Reading an antibody interface against a Pseudomonas Arm DNA-binding domain

The starting design is an antibody Fv, a VH and VL pair, aimed at an Arm DNA-binding domain-containing protein from Pseudomonas. The model cannot place it on the target with any confidence, so its first contacts are unknown rather than known to be poor. The target's sequence is rich in arginine, with aromatic and aliphatic residues scattered between the charges, so charge, greasy surface and hydrogen bonding could each matter.

Structures and outcomes alike are computed, not measured: each change in binding is a prediction model's own rating of that variant's interface. Whether any of these designs really binds is unknown.

Each step makes one mutation in the template, meaning the best design so far. A mutation that improves the prediction joins the template; any other is dropped. Residues are numbered sequentially along each chain, so antibody positions may differ from standard schemes. Binder residues carry a VH or VL label.

Target: MGTRMPLTALQVKNAAPRERDYGLADGGGLFLWIRAAGGKSWRFRFRLDAKQSHISLGTVDKVTLAQARGGCARFRRRLLRSYYQ

Starting design: VH: DVQLQESGPSLVKPSQTLSLTCSVTGDSDSVFQLSWIRKFPGNRLEYMGYVVGSELLHYNPSLKSRISITRDTSKNQYYLDLNSVTTEDTATYYCANVLQVYWGQGTLVTVSA VL: DIVLTQSPATLSVTPGNSVSLSCRASQSVSNYLHWYQQKSHESPRLLIKAASTRMSGIPSRFSGSGSGTDFTLSINSVETEDFGMYFCQQTYSRSRTFGGGTKLEIK

A model of the two together, with the target as the first chain:
Amino acid sequence: MGTRMPLTALQVKNAAPRERDYGLADGGGLFLWIRAAGGKSWRFRFRLDAKQSHISLGTVDKVTLAQARGGCARFRRRLLRSYYQ
Amino acid sequence: DVQLQESGPSLVKPSQTLSLTCSVTGDSDSVFQLSWIRKFPGNRLEYMGYVVGSELLHYNPSLKSRISITRDTSKNQYYLDLNSVTTEDTATYYCANVLQVYWGQGTLVTVSA
Amino acid sequence: DIVLTQSPATLSVTPGNSVSLSCRASQSVSNYLHWYQQKSHESPRLLIKAASTRMSGIPSRFSGSGSGTDFTLSINSVETEDFGMYFCQQTYSRSRTFGGGTKLEIK
Repeated sequence: MGTRMPLTALQVKNAAPRERDYGLADGGGLFLWIRAAGGKSWRFRFRLDAKQSHISLGTVDKVTLAQARGGCARFRRRLLRSYYQ
Repeated sequence: DVQLQESGPSLVKPSQTLSLTCSVTGDSDSVFQLSWIRKFPGNRLEYMGYVVGSELLHYNPSLKSRISITRDTSKNQYYLDLNSVTTEDTATYYCANVLQVYWGQGTLVTVSA
Repeated sequence: DIVLTQSPATLSVTPGNSVSLSCRASQSVSNYLHWYQQKSHESPRLLIKAASTRMSGIPSRFSGSGSGTDFTLSINSVETEDFGMYFCQQTYSRSRTFGGGTKLEIK
């Protein structure tokens, strides 16, 4: 979309639940998903053929921001290489 | 390189559940994606479904009431369960990555009384 | 479901001659149409992805064309190793489907 500043570890820690679930983008398809009931997880948005899709990369208590970025990059590389090579 | 290997029984009785395992080796990143395809006698291929990550699932509508595709992230394994089989489920079963570049060797499952 | 109709069902050819295999979709699949080869007792092999992109390691005598509903796999100067089954598959829909196949056999 437009340029956005990447998340900081502090922003991840301090993201609070709201009335509805919401997401905060990190870039490259990675975003933090915050559930209204509480709980935070990493999601990666991508296209599979003609469809936009997303997957969970784990919860913030098990997966750090750096690990989520690494996981996202590895997943993107493997999926896209297999499809477009 | 990614390597895929199907395993499970070669003979299943009607009304039972057909259960297969796909073991993935050679690239840990590939643990996030897998699909199942089967080939019937007579050379007809059917896409059964896929999983990407832990929660992005799609099942062939014709199988949706009977099929389950799951994974065990600790073992780098994926599972196919097909309930209430009949002789019409006799086929060679393949696992493949979602983009179908890498395929297992296939395993023949016969459904017979 | 999107139905893919392959024709002819069987194609007999003398090695050295060229052939074209047809795949027609019941509705547009854009370029999300892929071609596979399967020889006896082997797993399918992806030849062409996205209608026209040849996979690494696939001989240049294989080529794909078409978009929307009408697709063609062409094999120039068929070699004896090319005999077997050929399938098209669409991935435009998540309910992916295969065509019924064309058997390429020696004349």

Step 1. VH V52Q replaces a small greasy side chain in CDR-H2 with a longer, polar one. The modelled interface deteriorates. Neither the template nor the variant is placed confidently, so there are no contacts to compare and the structures do not explain the drop. Valine offers only hydrophobic surface, while glutamine carries an amide that needs hydrogen-bonding partners; this position may prefer the former, but one result without a reliable pose is thin evidence. V52 stays in the template.

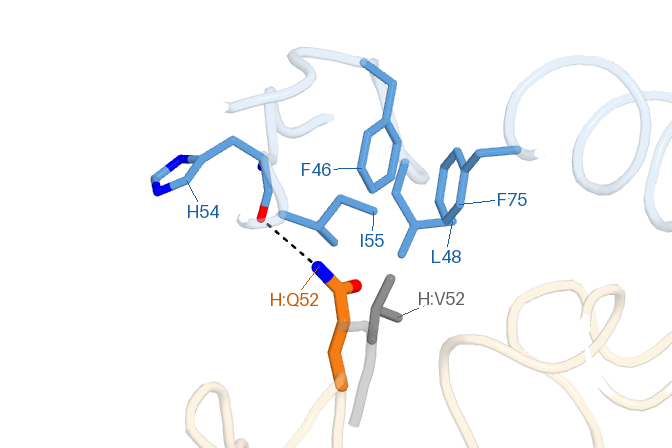
Close-up of VH V52Q with target residues F46, L48, H54, I55 and F75; the old side chain is gray, the new one orange and the target's residues blue. Throughout, dashed lines are the polar contacts of just the one model drawn; the discussion ignores those that don't recur across predictions.

Step 2. VL R96Y, in CDR-L3, trades a long, positively charged side chain for an aromatic ring with a hydroxyl. It is disfavored by the calculation. Again there is no trustworthy pose on either side of the change, so what R96 does at the interface cannot be read here. The mutation removes a positive charge and adds a ring, and the result alone cannot say which of the two matters. The template keeps R96.

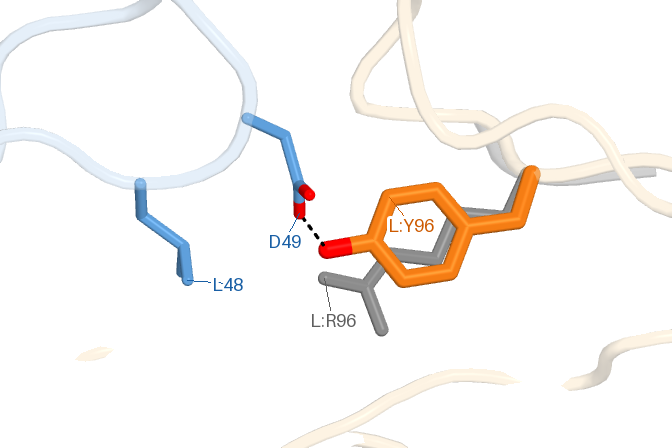
Close-up of VL R96Y with target residues L48 and D49.

Step 3. VL K49Q changes a framework residue beside the light-chain loops, exchanging a charged amine for a neutral amide. The calculation sees essentially no difference. The variant does gain visible contacts: Q49 rests against the target's Y83 and its side chain hydrogen-bonds to the backbone there, whereas K49 had no dependable placement. The new contacts evidently add little to the prediction, and nothing in the structure says why. With no gain, K49 remains.

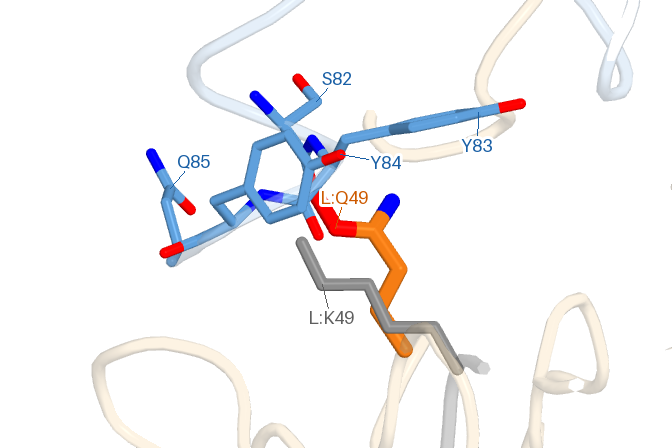
Close-up of VL K49Q with target residues S82, Y83, Y84 and Q85.

Step 4. VH E55Q, in CDR-H2, keeps nearly the same size and shape but turns a negatively charged carboxylate into a neutral amide. The modelled interface improves. E55 had no reliable position; Q55 lies against the target's I55 and S56, and its side chain hydrogen-bonds to the backbone of S56. A likely reason is that a neutral polar group suits this uncharged patch better than a full negative charge. The template now carries Q55.

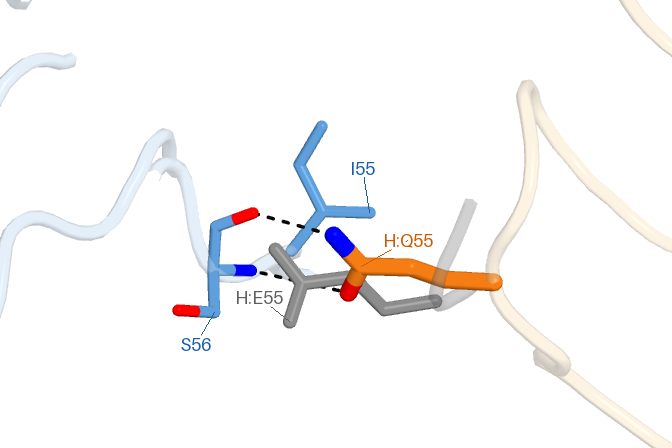
Close-up of VH E55Q with target residues I55 and S56, the old binder laid onto the new pose.

Step 5. VH L99A trims a bulky aliphatic side chain in CDR-H3 down to a single methyl group. This one is favored by the calculation. In the template, L99 only grazes the target's D49 and Y83; in the variant, A99 sits firmly against Y83. Less side chain thus goes with better contact, perhaps because the smaller residue lets the loop settle closer to the tyrosine. A99 joins Q55 in the template.

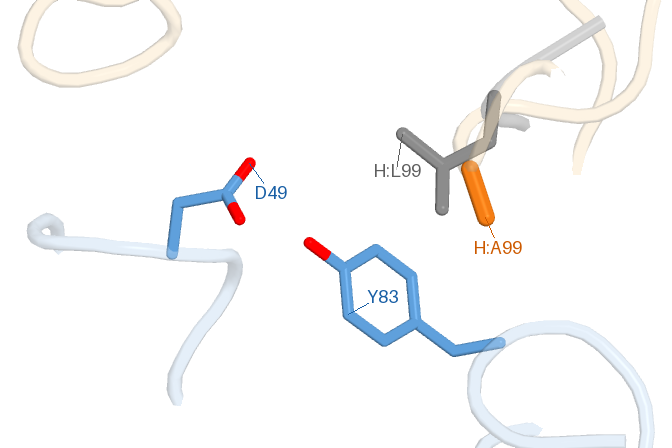
Close-up of VH L99A with target residues D49 and Y83.

Step 6. VL Y32E, in CDR-L1, puts a negatively charged, flexible side chain where an aromatic ring was. The modelled interface deteriorates sharply. Y32 rests on the target's D49 and A50, and with glutamate the model no longer finds a confident arrangement at all. The target's D49 is itself acidic, so a second negative charge beside it probably repels, on top of the lost ring. Y32 is retained.

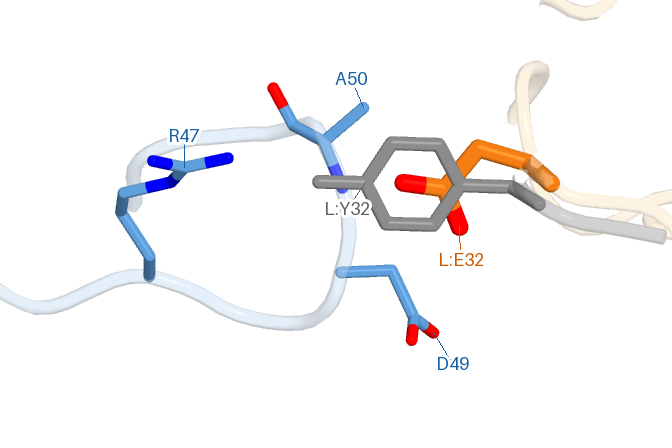
Close-up of VL Y32E with target residues R47, D49 and A50, the variant laid onto the earlier design's pose.

Step 7. VL Y32P tests the same CDR-L1 position with proline, which is uncharged but small, rigid and without an aromatic ring. The prediction worsens, though less drastically than with glutamate. The contact with D49 and A50 is again lost along with any confident pose. Since proline brings no charge, repulsion cannot be the whole story; the missing aromatic surface is the likelier common factor, although proline may also bend the loop. The template is unchanged.

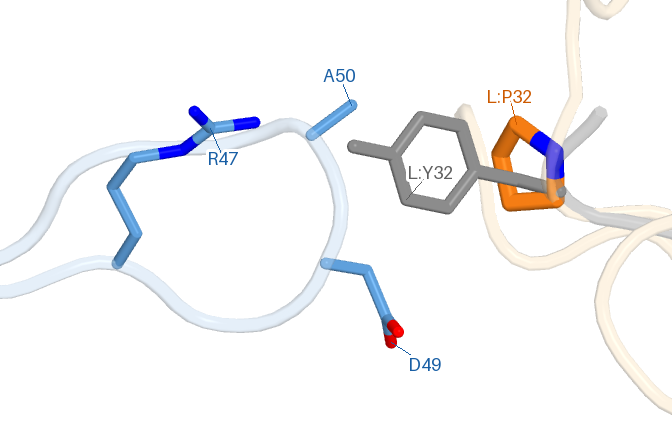
Close-up of VL Y32P with target residues R47, D49 and A50, the variant laid onto the earlier design's pose.

Step 8. VH D29S, in CDR-H1, replaces an acidic side chain with a small, neutral hydroxyl. The calculation disfavors it. D29 forms salt bridges with the target's R78 and R81, while S29 only brushes R78. The whole pose shifts as well: VH D27 picks up a salt bridge with R78, V31 reaches F75 and V52 reaches I55, but F32 lets go of both F75 and R78. The replacements do not make up the difference, which fits a need for negative charge facing these arginines. D29 stays.

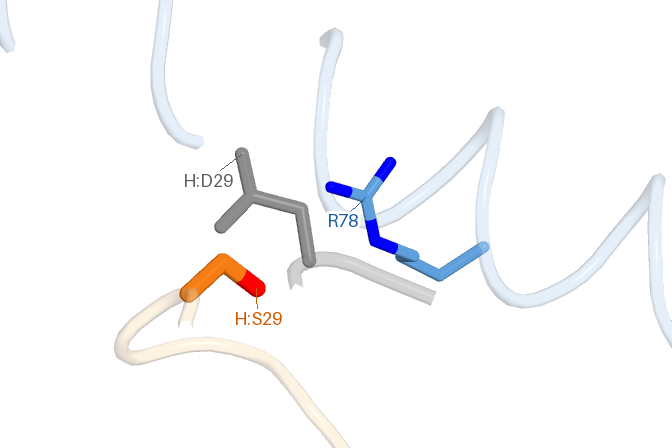
Close-up of VH D29S with target residue R78, the old binder laid onto the new pose.

Step 9. VH V52F returns to the CDR-H2 position of the first step, this time swapping valine for a large aromatic ring. The modelled interface improves by a wide margin. V52 touches only F75 of the target, whereas F52 lies against F46, I55, F75 and L79. Two contacts disappear elsewhere, VH Q33 with L79 and VL T91 with D49, without spoiling the gain. The plain reading is that a large hydrophobic side chain fills a greasy surface that valine left mostly uncovered. F52 enters the template.

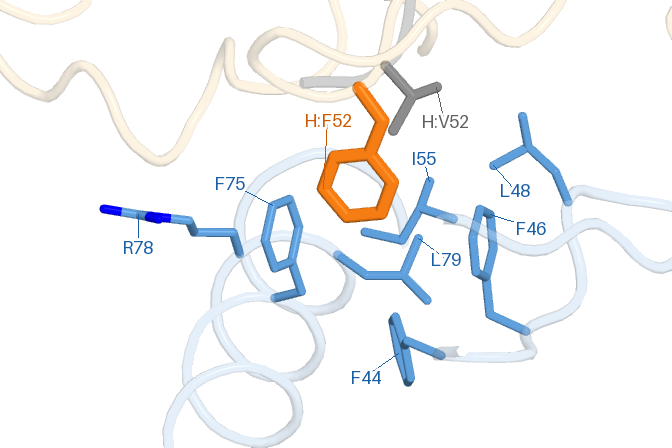
Close-up of VH V52F with target residues F44, F46, L48, I55, F75, R78 and L79.

Step 10. VH L57V, later in CDR-H2, shortens a leucine by one carbon while keeping it hydrophobic. The calculation disfavors it strongly. L57 packs against the target's F46; V57 has no lasting contact with the target. F52 also shifts, losing I55 and touching L48 instead. Two light-chain hydrogen bonds appear, from Y32 to the backbone of D49 and from R96 to Y83, yet they do not rescue the prediction. Valine is probably too short to cover F46. L57 is kept.

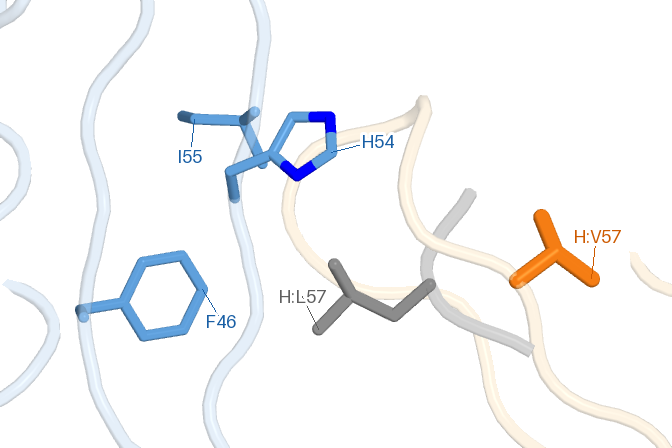
Close-up of VH L57V with target residues F46, H54 and I55.

Step 11. VH L57Y goes the other way at this position, to a larger aromatic side chain with a hydroxyl. The predicted interface is again much worse. Y57 has no steady contact with the target either, and F52 once more loses I55. VL T91 regains D49, while VH R71 ends up near the target's R78, where like charges should repel. With a smaller and a larger residue both losing F46, the site seems to want leucine's particular size, not simply more hydrophobic surface. The template does not move.

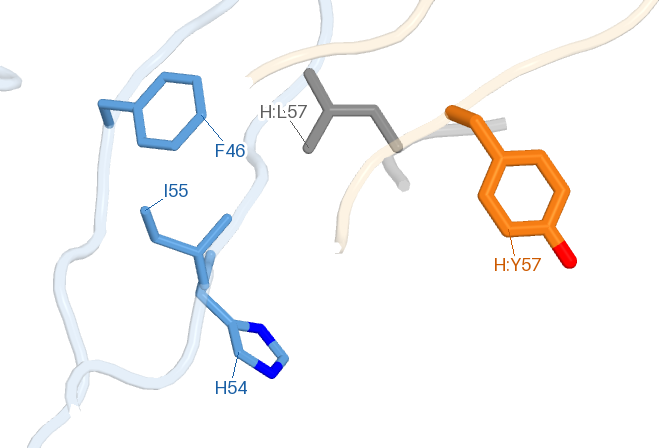
Close-up of VH L57Y with target residues F46, H54 and I55.

Step 12. VL R96Y repeats the mutation of step 2, now in a template with a defined pose. It is heavily disfavored. The local contacts are slight on both sides: R96 just reaches D49 and Y83, and Y96 just reaches L48. On the heavy chain, Q55 also loses its packing against S56. Losing a positive charge near the acidic D49 is a reasonable explanation, but such light contacts do not account for so large a drop. R96 remains.

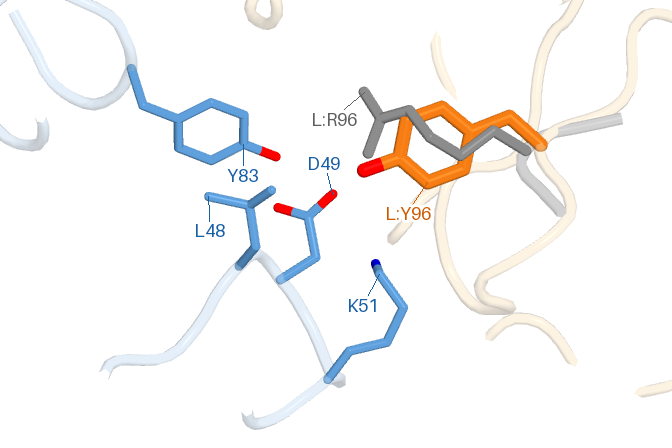
Close-up of VL R96Y with target residues L48, D49, K51 and Y83.

Step 13. VH F32I, in CDR-H1, exchanges an aromatic ring for a branched aliphatic side chain. The modelled interface deteriorates badly. At the position itself the partners are the same, since both F32 and I32 lie against the target's F75 and R78. Elsewhere, L57 loses F46, and VL Y32 gains a hydrogen bond to the backbone of D49. The flat ring may simply cover F75 and R78 better than isoleucine can, though the list of contacts does not show that directly. F32 stays.

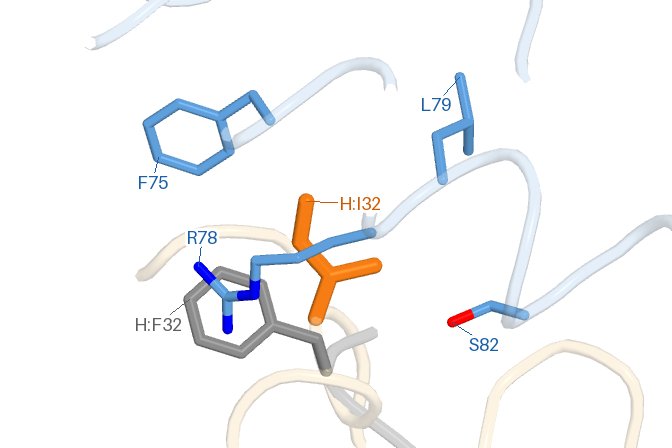
Close-up of VH F32I with target residues F75, R78, L79 and S82.

Step 14. VH F52I asks whether an aliphatic side chain can replace the ring at position 52. The calculation marks it down severely. F52 touches F46, I55, F75 and L79; I52 keeps none of these and meets L48 instead. L57 also comes away from F46, while L56 finds S53 and VL Y32 hydrogen-bonds to the backbone of D49. Isoleucine is hydrophobic too, so greasiness alone is not enough; the size of the aromatic ring appears to matter. The template holds on to F52.

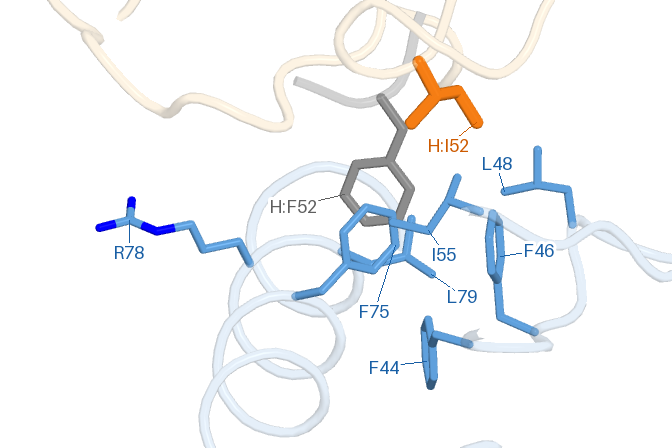
Close-up of VH F52I with target residues F44, F46, L48, I55, F75, R78 and L79.

Step 15. VL Y32F removes only the hydroxyl from the CDR-L1 tyrosine and leaves the ring in place. The prediction is practically unchanged. F32 rests on the target's D49 and A50 just as Y32 does. Set beside the glutamate and proline results, this suggests that the ring does the work here and the hydroxyl is dispensable. As the swap brings no improvement, the template keeps tyrosine.

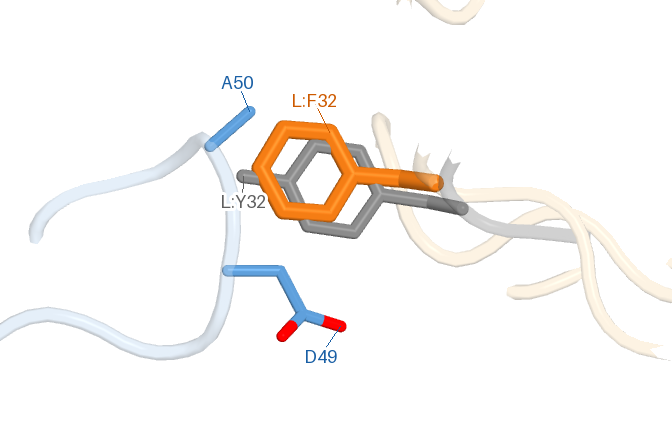
Close-up of VL Y32F with target residues D49 and A50.

Step 16. VH D29S revisits the CDR-H1 aspartate in the current template. The modelled interface falls a long way. D29 now forms salt bridges with the target's R77 and R78 and packs against R78 and R81; S29 keeps only a glancing touch on R78. The damage reaches CDR-H2, where F52 leaves I55 for L48 and L57 loses F46, while L56 gains S53. VL Y32 gains a hydrogen bond to the backbone of D49. As in step 8, the loss of negative charge opposite a cluster of arginines is the simplest explanation. D29 is kept.

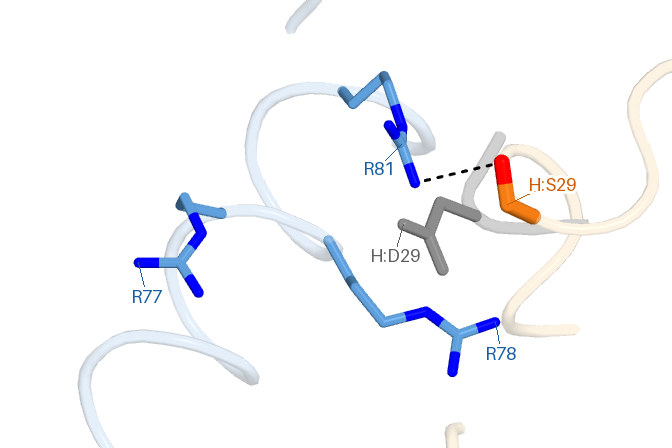
Close-up of VH D29S with target residues R77, R78 and R81.

Step 17. VH V98Q, in CDR-H3, replaces a compact hydrophobic side chain with a longer polar one. It is strongly disfavored by the calculation. V98 packs against the target's Y83; Q98 leaves it and makes only faint contact with L48 and D49. On the light chain, Y32 gains a hydrogen bond to the backbone of D49 and T91 regains its packing there, without compensating. A polar amide is probably a poor substitute for hydrophobic surface against the tyrosine. V98 stays.

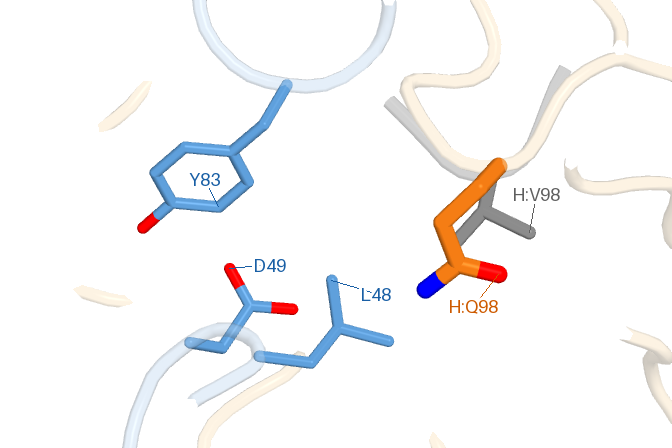
Close-up of VH V98Q with target residues L48, D49 and Y83.

Step 18. VH Q33L, in CDR-H1, changes a polar amide into an aliphatic side chain of similar length. The modelled interface improves. Q33 hydrogen-bonds to the target's S82; L33 packs against L79, S82 and Y83, and its backbone hydrogen-bonds to S82. The backbones of S30 and F32 also bond to S82, and the side chain of N97 bonds to the backbone of S82. Y50 loses its contact with L48. Leucine probably suits the greasy side of this helix, while the backbone takes over the polar role. L33 enters the template.

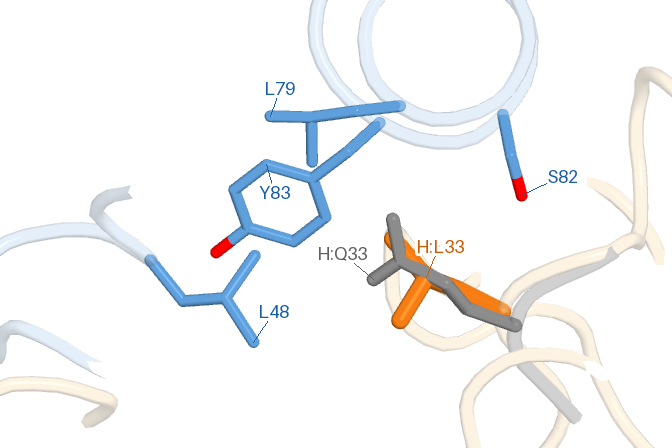
Close-up of VH Q33L with target residues L48, L79, S82 and Y83.

The template after this step is the best design overall. It carries four mutations, all in VH: Q33L, V52F, E55Q and L99A. Its predicted interface is far better than that of the starting design, and the model now places it with confidence.

Final design: VH: DVQLQESGPSLVKPSQTLSLTCSVTGDSDSVFLLSWIRKFPGNRLEYMGYVFGSQLLHYNPSLKSRISITRDTSKNQYYLDLNSVTTEDTATYYCANVAQVYWGQGTLVTVSA VL: DIVLTQSPATLSVTPGNSVSLSCRASQSVSNYLHWYQQKSHESPRLLIKAASTRMSGIPSRFSGSGSGTDFTLSINSVETEDFGMYFCQQTYSRSRTFGGGTKLEIK

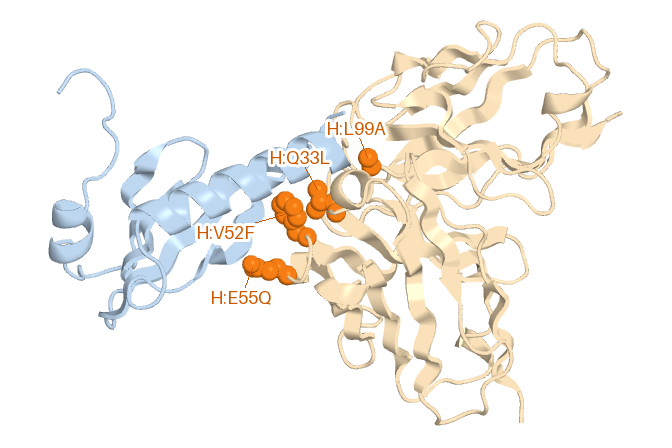
The whole final complex, with the target in pale blue, the binder in pale orange and the side chains that differ from the start as orange spheres.

What the predictions favor on this target is a hydrophobic core flanked by well-placed charge. The core is the greasy surface formed by F44, F46, I55, F75 and L79. VH position 52 should fill it with a large aromatic ring: phenylalanine does far better than valine or isoleucine, and glutamine fared worse than valine. VH L57 covers F46, and neither valine nor tyrosine replaces it. VH F32 also belongs here, as isoleucine in its place is costly even though it meets the same residues.

Around the arginines R77, R78 and R81, the binder needs negative charge. VH D29 supplies it, and serine loses out in both templates tried. VH D27 forms a salt bridge with R81 in the final model and looks helpful, but it was never varied.

Near S82 and Y83, the predictions reward compact hydrophobic side chains with hydrogen bonds around them: leucine at VH 33, valine at 98 and alanine at 99, where the bulkier leucine did less well. At VH 55, a neutral amide beside I55 and S56 is preferred to a carboxylate.

On the light chain, position 32 wants an aromatic ring over D49 and A50, with or without a hydroxyl. VL R96 is worth keeping, since tyrosine failed there twice, though the contacts explain this only in part. VL T91, Y92 and R94 also touch the target in the final model, but their value is untested.

The things to avoid follow from this: acidic groups next to D49, positive charge close to the arginines, polar side chains facing the greasy surface, and aliphatic stand-ins for the rings at VH 32 and 52. Finally, new hydrogen bonds are a weak guide by themselves. Several variants gained one at D49 and still scored poorly in the prediction, because losses in the hydrophobic core or the charged contacts seemed to outweigh it.